The target is a GNAT-family acetyltransferase from Actinomadura madurae. The site is the exposed edge of a β-strand and the helix beside it.

Target sequence: MSPASPHFCFVADADGGPVGFVTGMVGPIGLFENRAGRIEDLFVLPAHRRRGLATELVDAAVAELGRRGVVVYNVEVPHDWRAGLAFWRRRRHWKQDAVVFSRYD

Starting binder, a 113-residue nanobody: QVQLQESGGGLVQPGGSLRLSCAASGTSIKDHKMGWYRQAPGKERELVASIFGYNTKIYAESVEGRFTISRDNVKNTLYLQMNSLKPEDTAMYYCRDGYYDSWGQGTQVTVSS

Modelled complex:
């Protein structure tokens, strides 16, 4: 059974304070088992970007998802968020796989 | 060959502090991604803190603000300062050199209440 909390969070600290974080979770995606992982939030303060922090946060999240036994790793990136798309497109192990349609009421 | 030896574990009351050390030999650790992991009985080993680059640190949220990872490049030693300890911090703590994927043998931390 998955841990009581399916969520995780890692914090990047530079110069004595938090400057970024990543969150994620394990949960049901698709037809089979609760063995899918998702990175939900990834944030680094603007002044600390382009120093490899986002990469290290993603590495920690991927390692944690692996520790939890996931078989698929997902992230959803807003289609109009150019910086986020650029970041994820540079990552060789990640492929753009699907489109999400949303309805707001 | 890379060898890592942890020390500084022990029995401590809730709210107490410990400082773990990981002495490295066979390589300089100054440019390596280094980390502390812990394993409680019956659980998988989990990341507690890592340090990489110049002075960038990643913490599990559960220890952020209470634990501090650091290294001394002169002594070739990685540290974990553990403050405000809680019973749920009880675990075997391991040092890892991410460059070589090398592990120490661990040091036990027990927070009794």
């Amino acid at each position: 059974m998955s841990p009581a909390s399916p969520h995780f969070c890692f914090v990047a600290d530079a110069d004595g304070g938090p400057v970024g974080f990543v969150t994620g979770m394990v949960g049901p995606i698709g037809l089979f088992e609760n063995r899918a992982g998702r990175i939900e939030d990834l944030f680094v303060l603007p002044a600390h970007r382009r120093r490899g922090l986002a990469t290290e946060l993603v590495d920690a999240a991927v390692a944690e998802l692996g520790r939890r036994g996931v078989v698929v790793y997902n992230v959803e990136v807003p289609h109009d968020w150019r910086a986020g798309l650029a970041f994820w497109r540079r990552r060789r192990h990640w492929k753009q796989d699907a489109v999400v349609f949303s309805r707001y009421d | 060959q890379v060898q890592l030896q942890e020390s500084g574990g022990g029995l401590v009351q809730p709210g107490g502090s410990l400082r773990l050390s990981c002495a490295a030999s066979g390589t300089s650790i100054k440019d390596h991604k280094m980390g502390w992991y812990r394993q409680a009985p019956g659980k998988e080993r989990e990341l507690v803190a890592s340090i990489f680059g110049y002075n960038t640190k990643i913490y599990a949220e559960s220890v952020e603000g209470r634990f501090t990872i650091s290294r001394d490049n002169v002594k070739n030693t990685l540290y974990l300062q553990m403050n405000s300890l809680k019973p749920e911090d009880t675990a075997m703590y391991y040092c890892r050199d991410g460059y070589y994927d090398s592990w120490g043998q661990g040091t036990q931390v027990t927070v009794s209440s």

Every structure here, and every verdict on whether binding rises, falls or holds, is computed rather than measured. Numbering is sequential along each chain, not by an antibody scheme.

At the start, the binder's Lys57, Tyr59 and Glu61 form backbone hydrogen bonds with the target's Asp13, Val11 and Cys9, respectively. Nearby side chains of the binder's CDR2 rest against the target's Phe10, Leu53 and Leu57.

## Design 1: positions 33 and 59

The binder's Lys33 forms a salt bridge with target Glu56, while Tyr59 bonds to the target's Val11 backbone and leans on Asp13. Would Lys33→Gly + Tyr59→Ile outcompete the starting design? No, it is predicted to lose badly. No reliable bound arrangement emerges. Losing either the charge or the ring could be responsible.

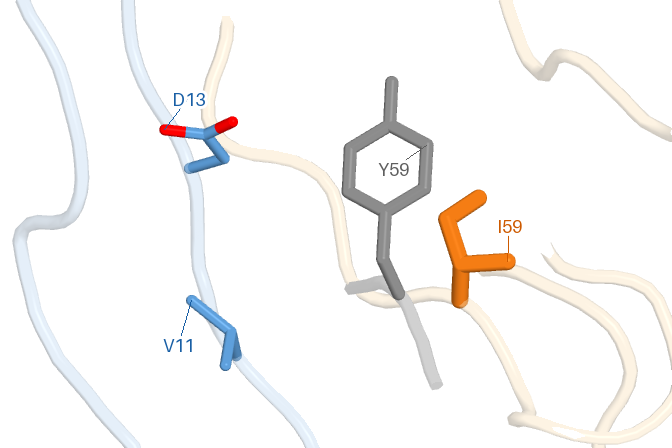
Tyr59→Ile beside target Val11 and Asp13, with the old side chain gray, the new one orange and target residues blue. In every panel, a dashed line is a polar contact in that particular model; some don't hold up in repeat predictions, and the text doesn't count them.

## Design 2: positions 56 and 58

The binder's Thr56 touches only target Leu53, and Ile58 sits against target Phe10, Ala12 and Leu57. How would you characterise the effect of Thr56→Tyr + Ile58→Met? Favourable: predicted binding improves, and this becomes the best design so far.

Tyr56 keeps Leu53, reaches the target's Ala14, Val19, His48 and Arg51, and hydrogen-bonds to His48. Met58 trades target Ala12 for Glu56 and Ala60. The tyrosine plausibly fills space that threonine cannot reach, though the two mutations share the result.

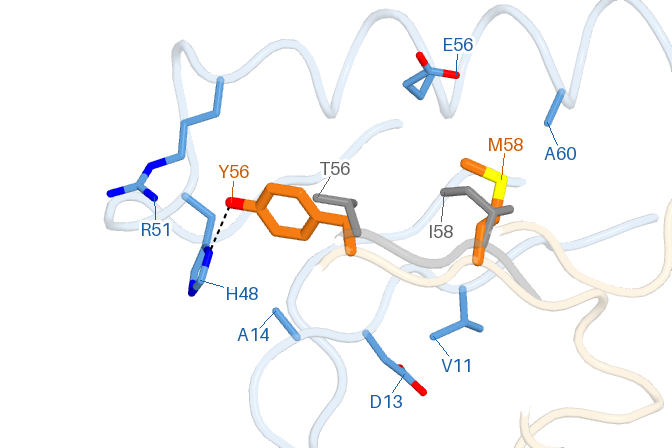
Thr56→Tyr + Ile58→Met among target Ala14, His48, Arg51, Glu56 and Ala60.

## Design 3: positions 58 and 59

The binder's Met58 now contacts target Phe10, Glu56, Leu57 and Ala60, with Tyr59 alongside on the strand. Should we anticipate weaker binding from Met58→Arg + Tyr59→Val? Yes, far weaker binding is anticipated. No convincing complex forms. Arginine would bring charge into a mostly greasy pocket and valine removes a ring, so either may contribute.

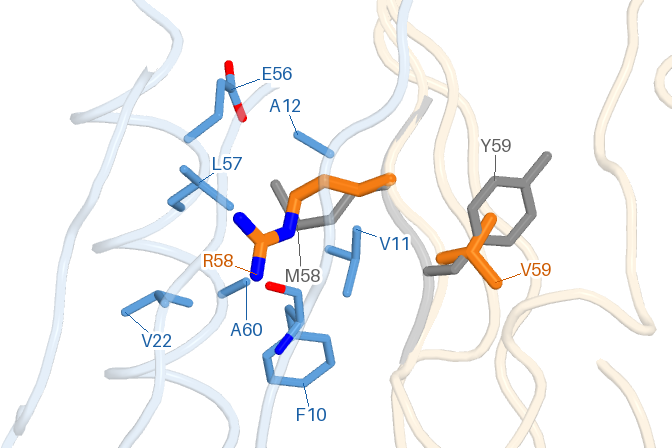
Met58→Arg + Tyr59→Val laid onto the earlier design's pose, near target Phe10, Val11, Glu56 and Leu57.

## Design 4: positions 52 and 59

The binder's Phe52 lies on target Leu53 and Glu56, and Tyr59 on target Asp13. Would Phe52→Trp + Tyr59→Arg hurt how the binder sticks? Yes, it is predicted to hurt.

Trp52 keeps both neighbours. Arg59 keeps the backbone bond, touches target Val11 and forms a salt bridge with Asp13, while the binder's Glu64 loses contact with Val11. A new salt bridge guarantees nothing, perhaps because water competes well for surface charges.

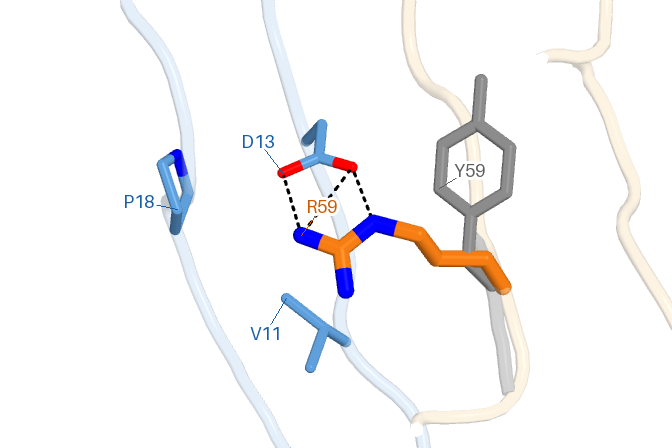
Tyr59→Arg beside target Val11, Asp13 and Pro18.

## Design 5: positions 52, 55 and 59

The binder's Asn55 hydrogen-bonds to target Asp15, Phe52 meets the helix and Tyr59 the strand. Does Phe52→Tyr + Asn55→His + Tyr59→Ala bind less or more avidly than the best design so far? Much less avidly, by prediction. The binder cannot be placed with confidence, and with several contacts disturbed at once, no single mutation can be blamed.

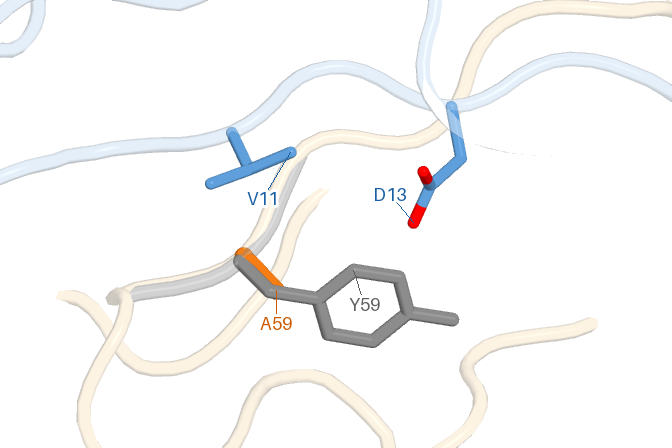
Tyr59→Ala beside target Val11 and Asp13.

## Design 6: position 52

The binder's Phe52 ring spans target Leu53 and Glu56. Does Phe52→Leu raise, lower or preserve binding? It is predicted to preserve it, and the mutation is not carried forward. Leu52 keeps Glu56 but lets go of Leu53, suggesting that a medium-sized hydrophobic side chain suffices.

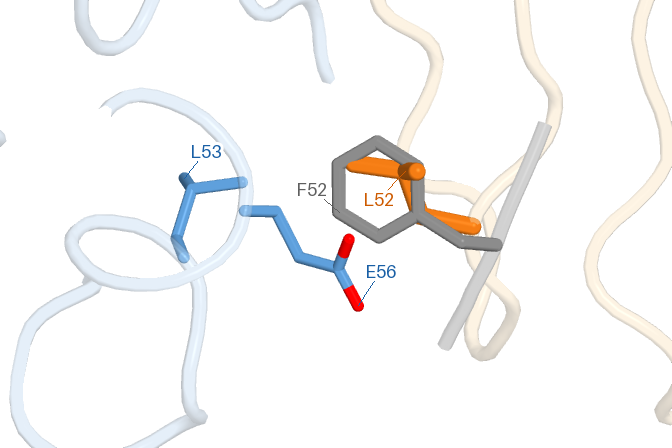
Phe52→Leu beside target Leu53 and Glu56.

## Design 7: positions 33 and 59

The binder's Lys33 rests on target Glu56 and pairs with its charge, while Tyr59 meets target Val11 and Asp13. Would Lys33→Pro + Tyr59→Phe outcompete the best design so far? No, it is expected to lose by a wide margin.

Phe59 retains tyrosine's contacts, whereas Pro33 makes no lasting contact. That points toward the lost salt bridge, or proline's constraint on the backbone, without isolating either.

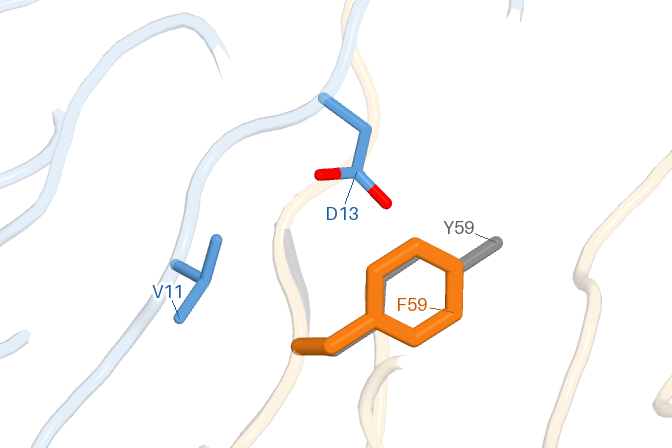
Tyr59→Phe beside target Val11 and Asp13.

## Design 8: positions 52 and 58

The binder's Phe52 covers target Leu53, and Met58 lies against target Phe10 and Leu57. What is the effect of Phe52→Asn + Met58→Arg? Strongly unfavourable: modelled binding suffers. No dependable complex appears, plausibly because two polar side chains now face a largely hydrophobic surface.

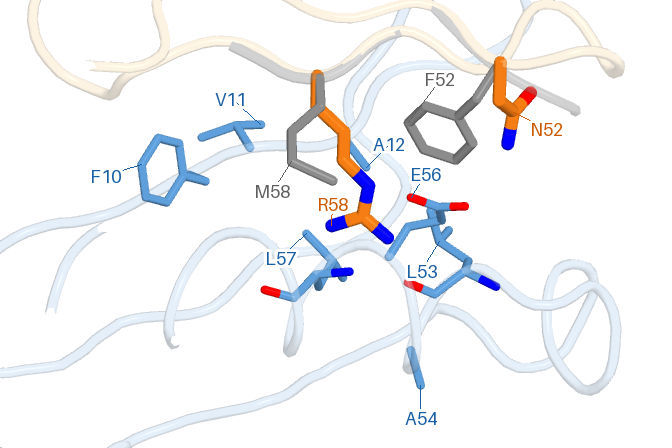
Phe52→Asn + Met58→Arg laid onto the earlier design's pose, near target Phe10, Leu53, Glu56 and Leu57.

## Design 9: positions 33, 55 and 56

The binder's Lys33, Asn55 and Tyr56 make polar bonds to target Glu56, Asp15 and His48, respectively. Would you expect Lys33→Gln + Asn55→His + Tyr56→Arg to bind less well? Yes, much weaker binding is expected. The binder finds no clear placement. Glutamine cannot form a salt bridge, and arginine might repel target Arg51, but the causes remain tangled.

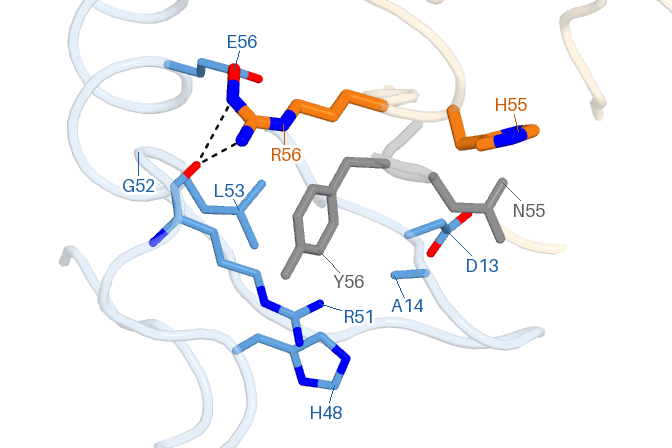
Asn55→His + Tyr56→Arg near target Asp13, Ala14, His48 and Arg51.

## Design 10: positions 55, 57 and 59

The binder's Asn55 bonds to target Asp15, while Lys57 and Tyr59 pair with the target strand. Would Asn55→His + Lys57→Pro + Tyr59→Phe hurt the binder's grip? Yes, it is predicted to hurt severely. There is no trustworthy structure to inspect. Proline lacks a backbone amide hydrogen and could break the strand pairing, though the other mutations may also matter.

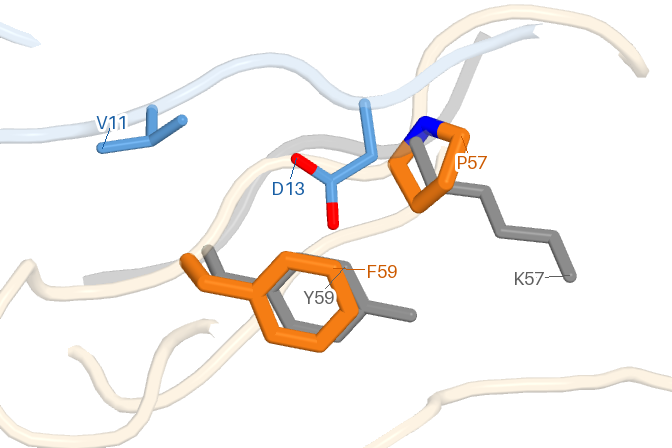
Lys57→Pro + Tyr59→Phe beside target Val11 and Asp13.

## Design 11: position 58

The binder's Met58 fits among target Phe10, Glu56, Leu57 and Ala60. Does Met58→Phe bind less or more avidly? Far less avidly, the computation says. This mutation alone leaves no credible complex. A rigid, broad ring is probably too bulky for a pocket that accepts a flexible chain.

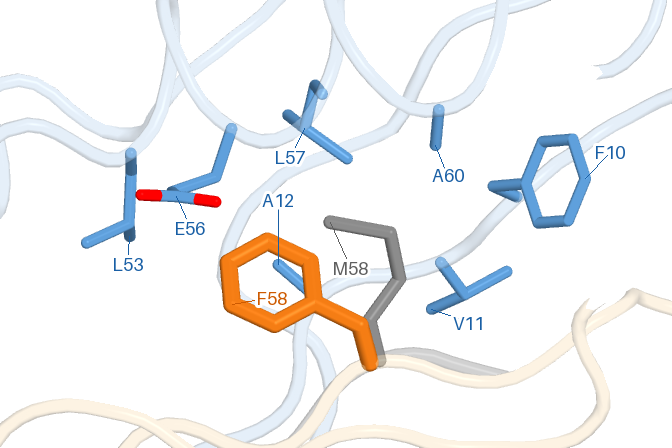
Met58→Phe among target Phe10, Ala12, Leu57 and Ala60.

## Design 12: positions 57 and 58

The binder's Lys57 bonds through its backbone to target Asp13, next to Met58 in the pocket. Does Lys57→Leu + Met58→Val raise, lower or preserve binding? Predicted binding is preserved, and the best design so far stands.

Leu57 keeps the bond, which needs no lysine side chain. Val58 touches target Phe10, Ala12 and Leu57, so the pocket appears to accept a smaller aliphatic residue.

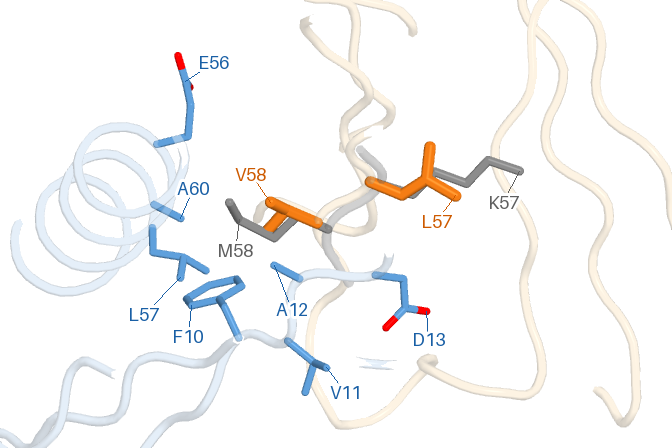
Lys57→Leu + Met58→Val near target Phe10, Ala12, Asp13 and Leu57.

## Design 13: position 56

The binder's Tyr56 nestles among target Ala14, Val19, His48, Arg51 and Leu53. Would Tyr56→Trp outcompete the best design so far? No, it is predicted to lose.

Trp56 retains only Arg51 and Leu53, and the His48 hydrogen bond disappears. The binder's Lys33 also stops resting against target Glu56. Tyrosine's shape and hydroxyl seem to count for more than ring size.

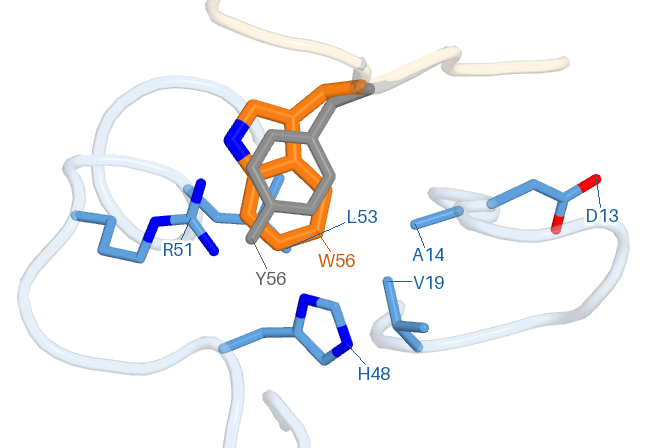
Tyr56→Trp among target Ala14, Val19, His48, Arg51 and Leu53.

## Design 14: position 52

Return to the binder's Phe52, on target Leu53 and Glu56. How would you describe the effect of Phe52→Thr? Very unfavourable: computed binding falls sharply.

Thr52 touches only Glu56, and the binder's Met58 loses target Phe10. Leucine also gives up Leu53 without penalty, so that loss cannot be the whole explanation. Small, polar threonine may fail to support the neighbouring packing.

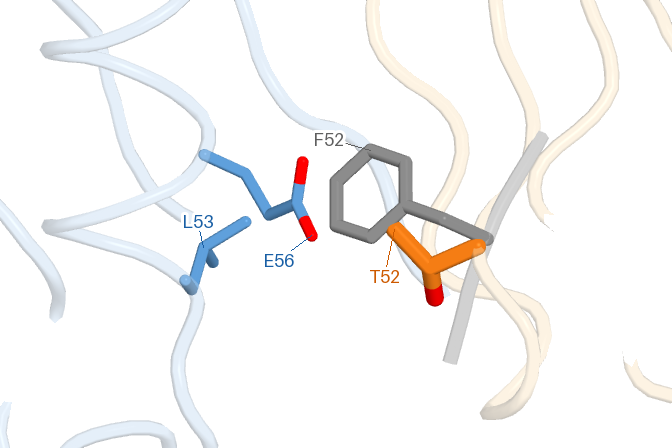
Phe52→Thr beside target Leu53 and Glu56.

## Design 15: position 55

The binder's Asn55 hydrogen-bonds to Asp15 in a target loop. Should we anticipate weaker binding from Asn55→Pro? No, better binding is anticipated, and this becomes the best design so far.

Pro55 only grazes target Asp13, Ala14 and Asp15. However, the binder's Tyr54 takes over the bond to Asp15, and its Glu64 now touches Asp13. Proline may help by holding the CDR2 turn in a suitable shape.

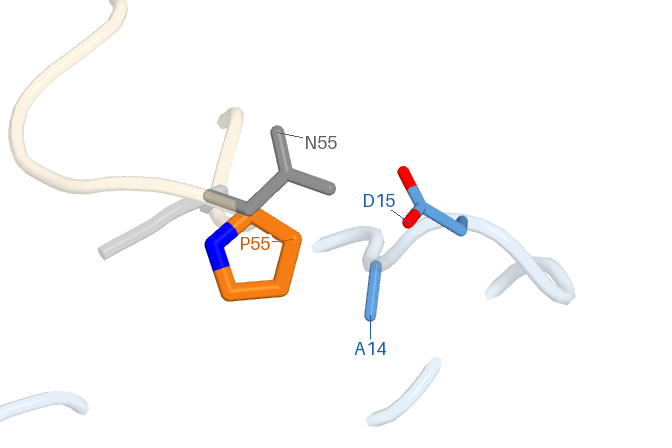
Asn55→Pro beside target Ala14 and Asp15.

## Design 16: position 53

The binder's Gly53 makes no persistent contact with the target. Would Gly53→Ser hurt binding? No, no real effect is predicted, and glycine stays. Ser53 merely brushes target Arg51, apparently too lightly to matter.

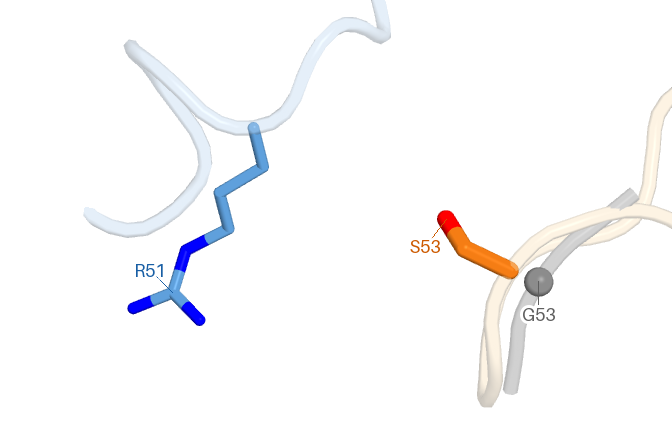
Gly53→Ser near target Arg51.

## Design 17: positions 52, 58 and 100

The binder's Phe52 meets target Leu53 and Glu56, Met58 occupies the pocket, and Tyr100 in CDR3 has no stable contact. Does Phe52→Leu + Met58→Ile + Tyr100→Thr raise, lower or preserve binding? It is predicted to raise it, and all three mutations are kept.

Leu52 touches Glu56, while Ile58, the starting residue restored, contacts target Phe10, Ala12, Glu56 and Leu57. The binder's Tyr54 and Pro55 settle against target Asp15 and Ala14. The fit may be snugger overall, but no mutation earns sole credit, and contacts reveal no role for Thr100.

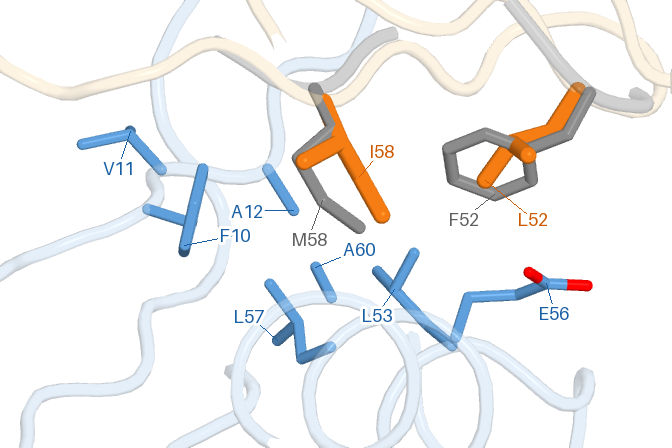
Phe52→Leu + Met58→Ile near target Phe10, Ala12, Glu56 and Leu57.

## What the target wants

Design 17 is the best overall and is predicted to bind far better than the start, with a confidently modelled interface. It carries Phe52→Leu + Asn55→Pro + Thr56→Tyr + Tyr100→Thr.

Final sequence: QVQLQESGGGLVQPGGSLRLSCAASGTSIKDHKMGWYRQAPGKERELVASILGYPYKIYAESVEGRFTISRDNVKNTLYLQMNSLKPEDTAMYYCRDGYTDSWGQGTQVTVSS

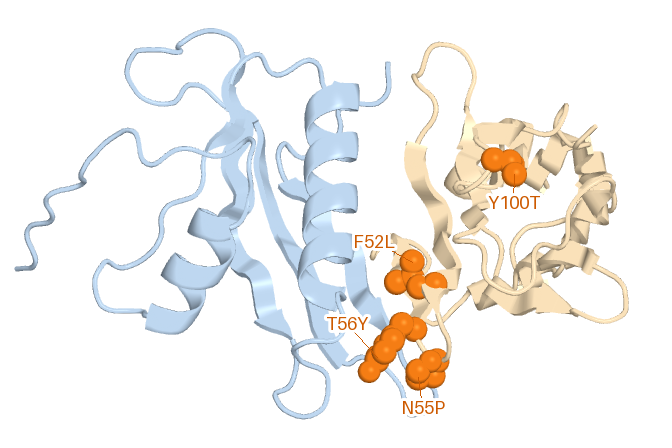
The final complex, with the target pale blue, the binder pale orange and side chains that differ from the start as orange spheres.

The predictions favour a binder that pairs its backbone with the target's strand edge through positions 57, 59 and 61, and sets well-fitted side chains beside it. Position 56 does best with tyrosine, which reaches target His48. Position 58 suits a nonaromatic hydrophobic residue such as isoleucine or methionine, and position 52 suits leucine or phenylalanine. Proline is favoured at 55, with Tyr54 bonding to target Asp15.

The binder's Lys33, paired with target Glu56, and its Tyr59 look worth keeping: every design that replaces either fares worse, although neither is changed alone. The predictions argue directly against threonine at 52, tryptophan at 56 and phenylalanine at 58. Less certainly, since they appear only alongside other mutations, arginine at 58 and proline at 57 are also best avoided.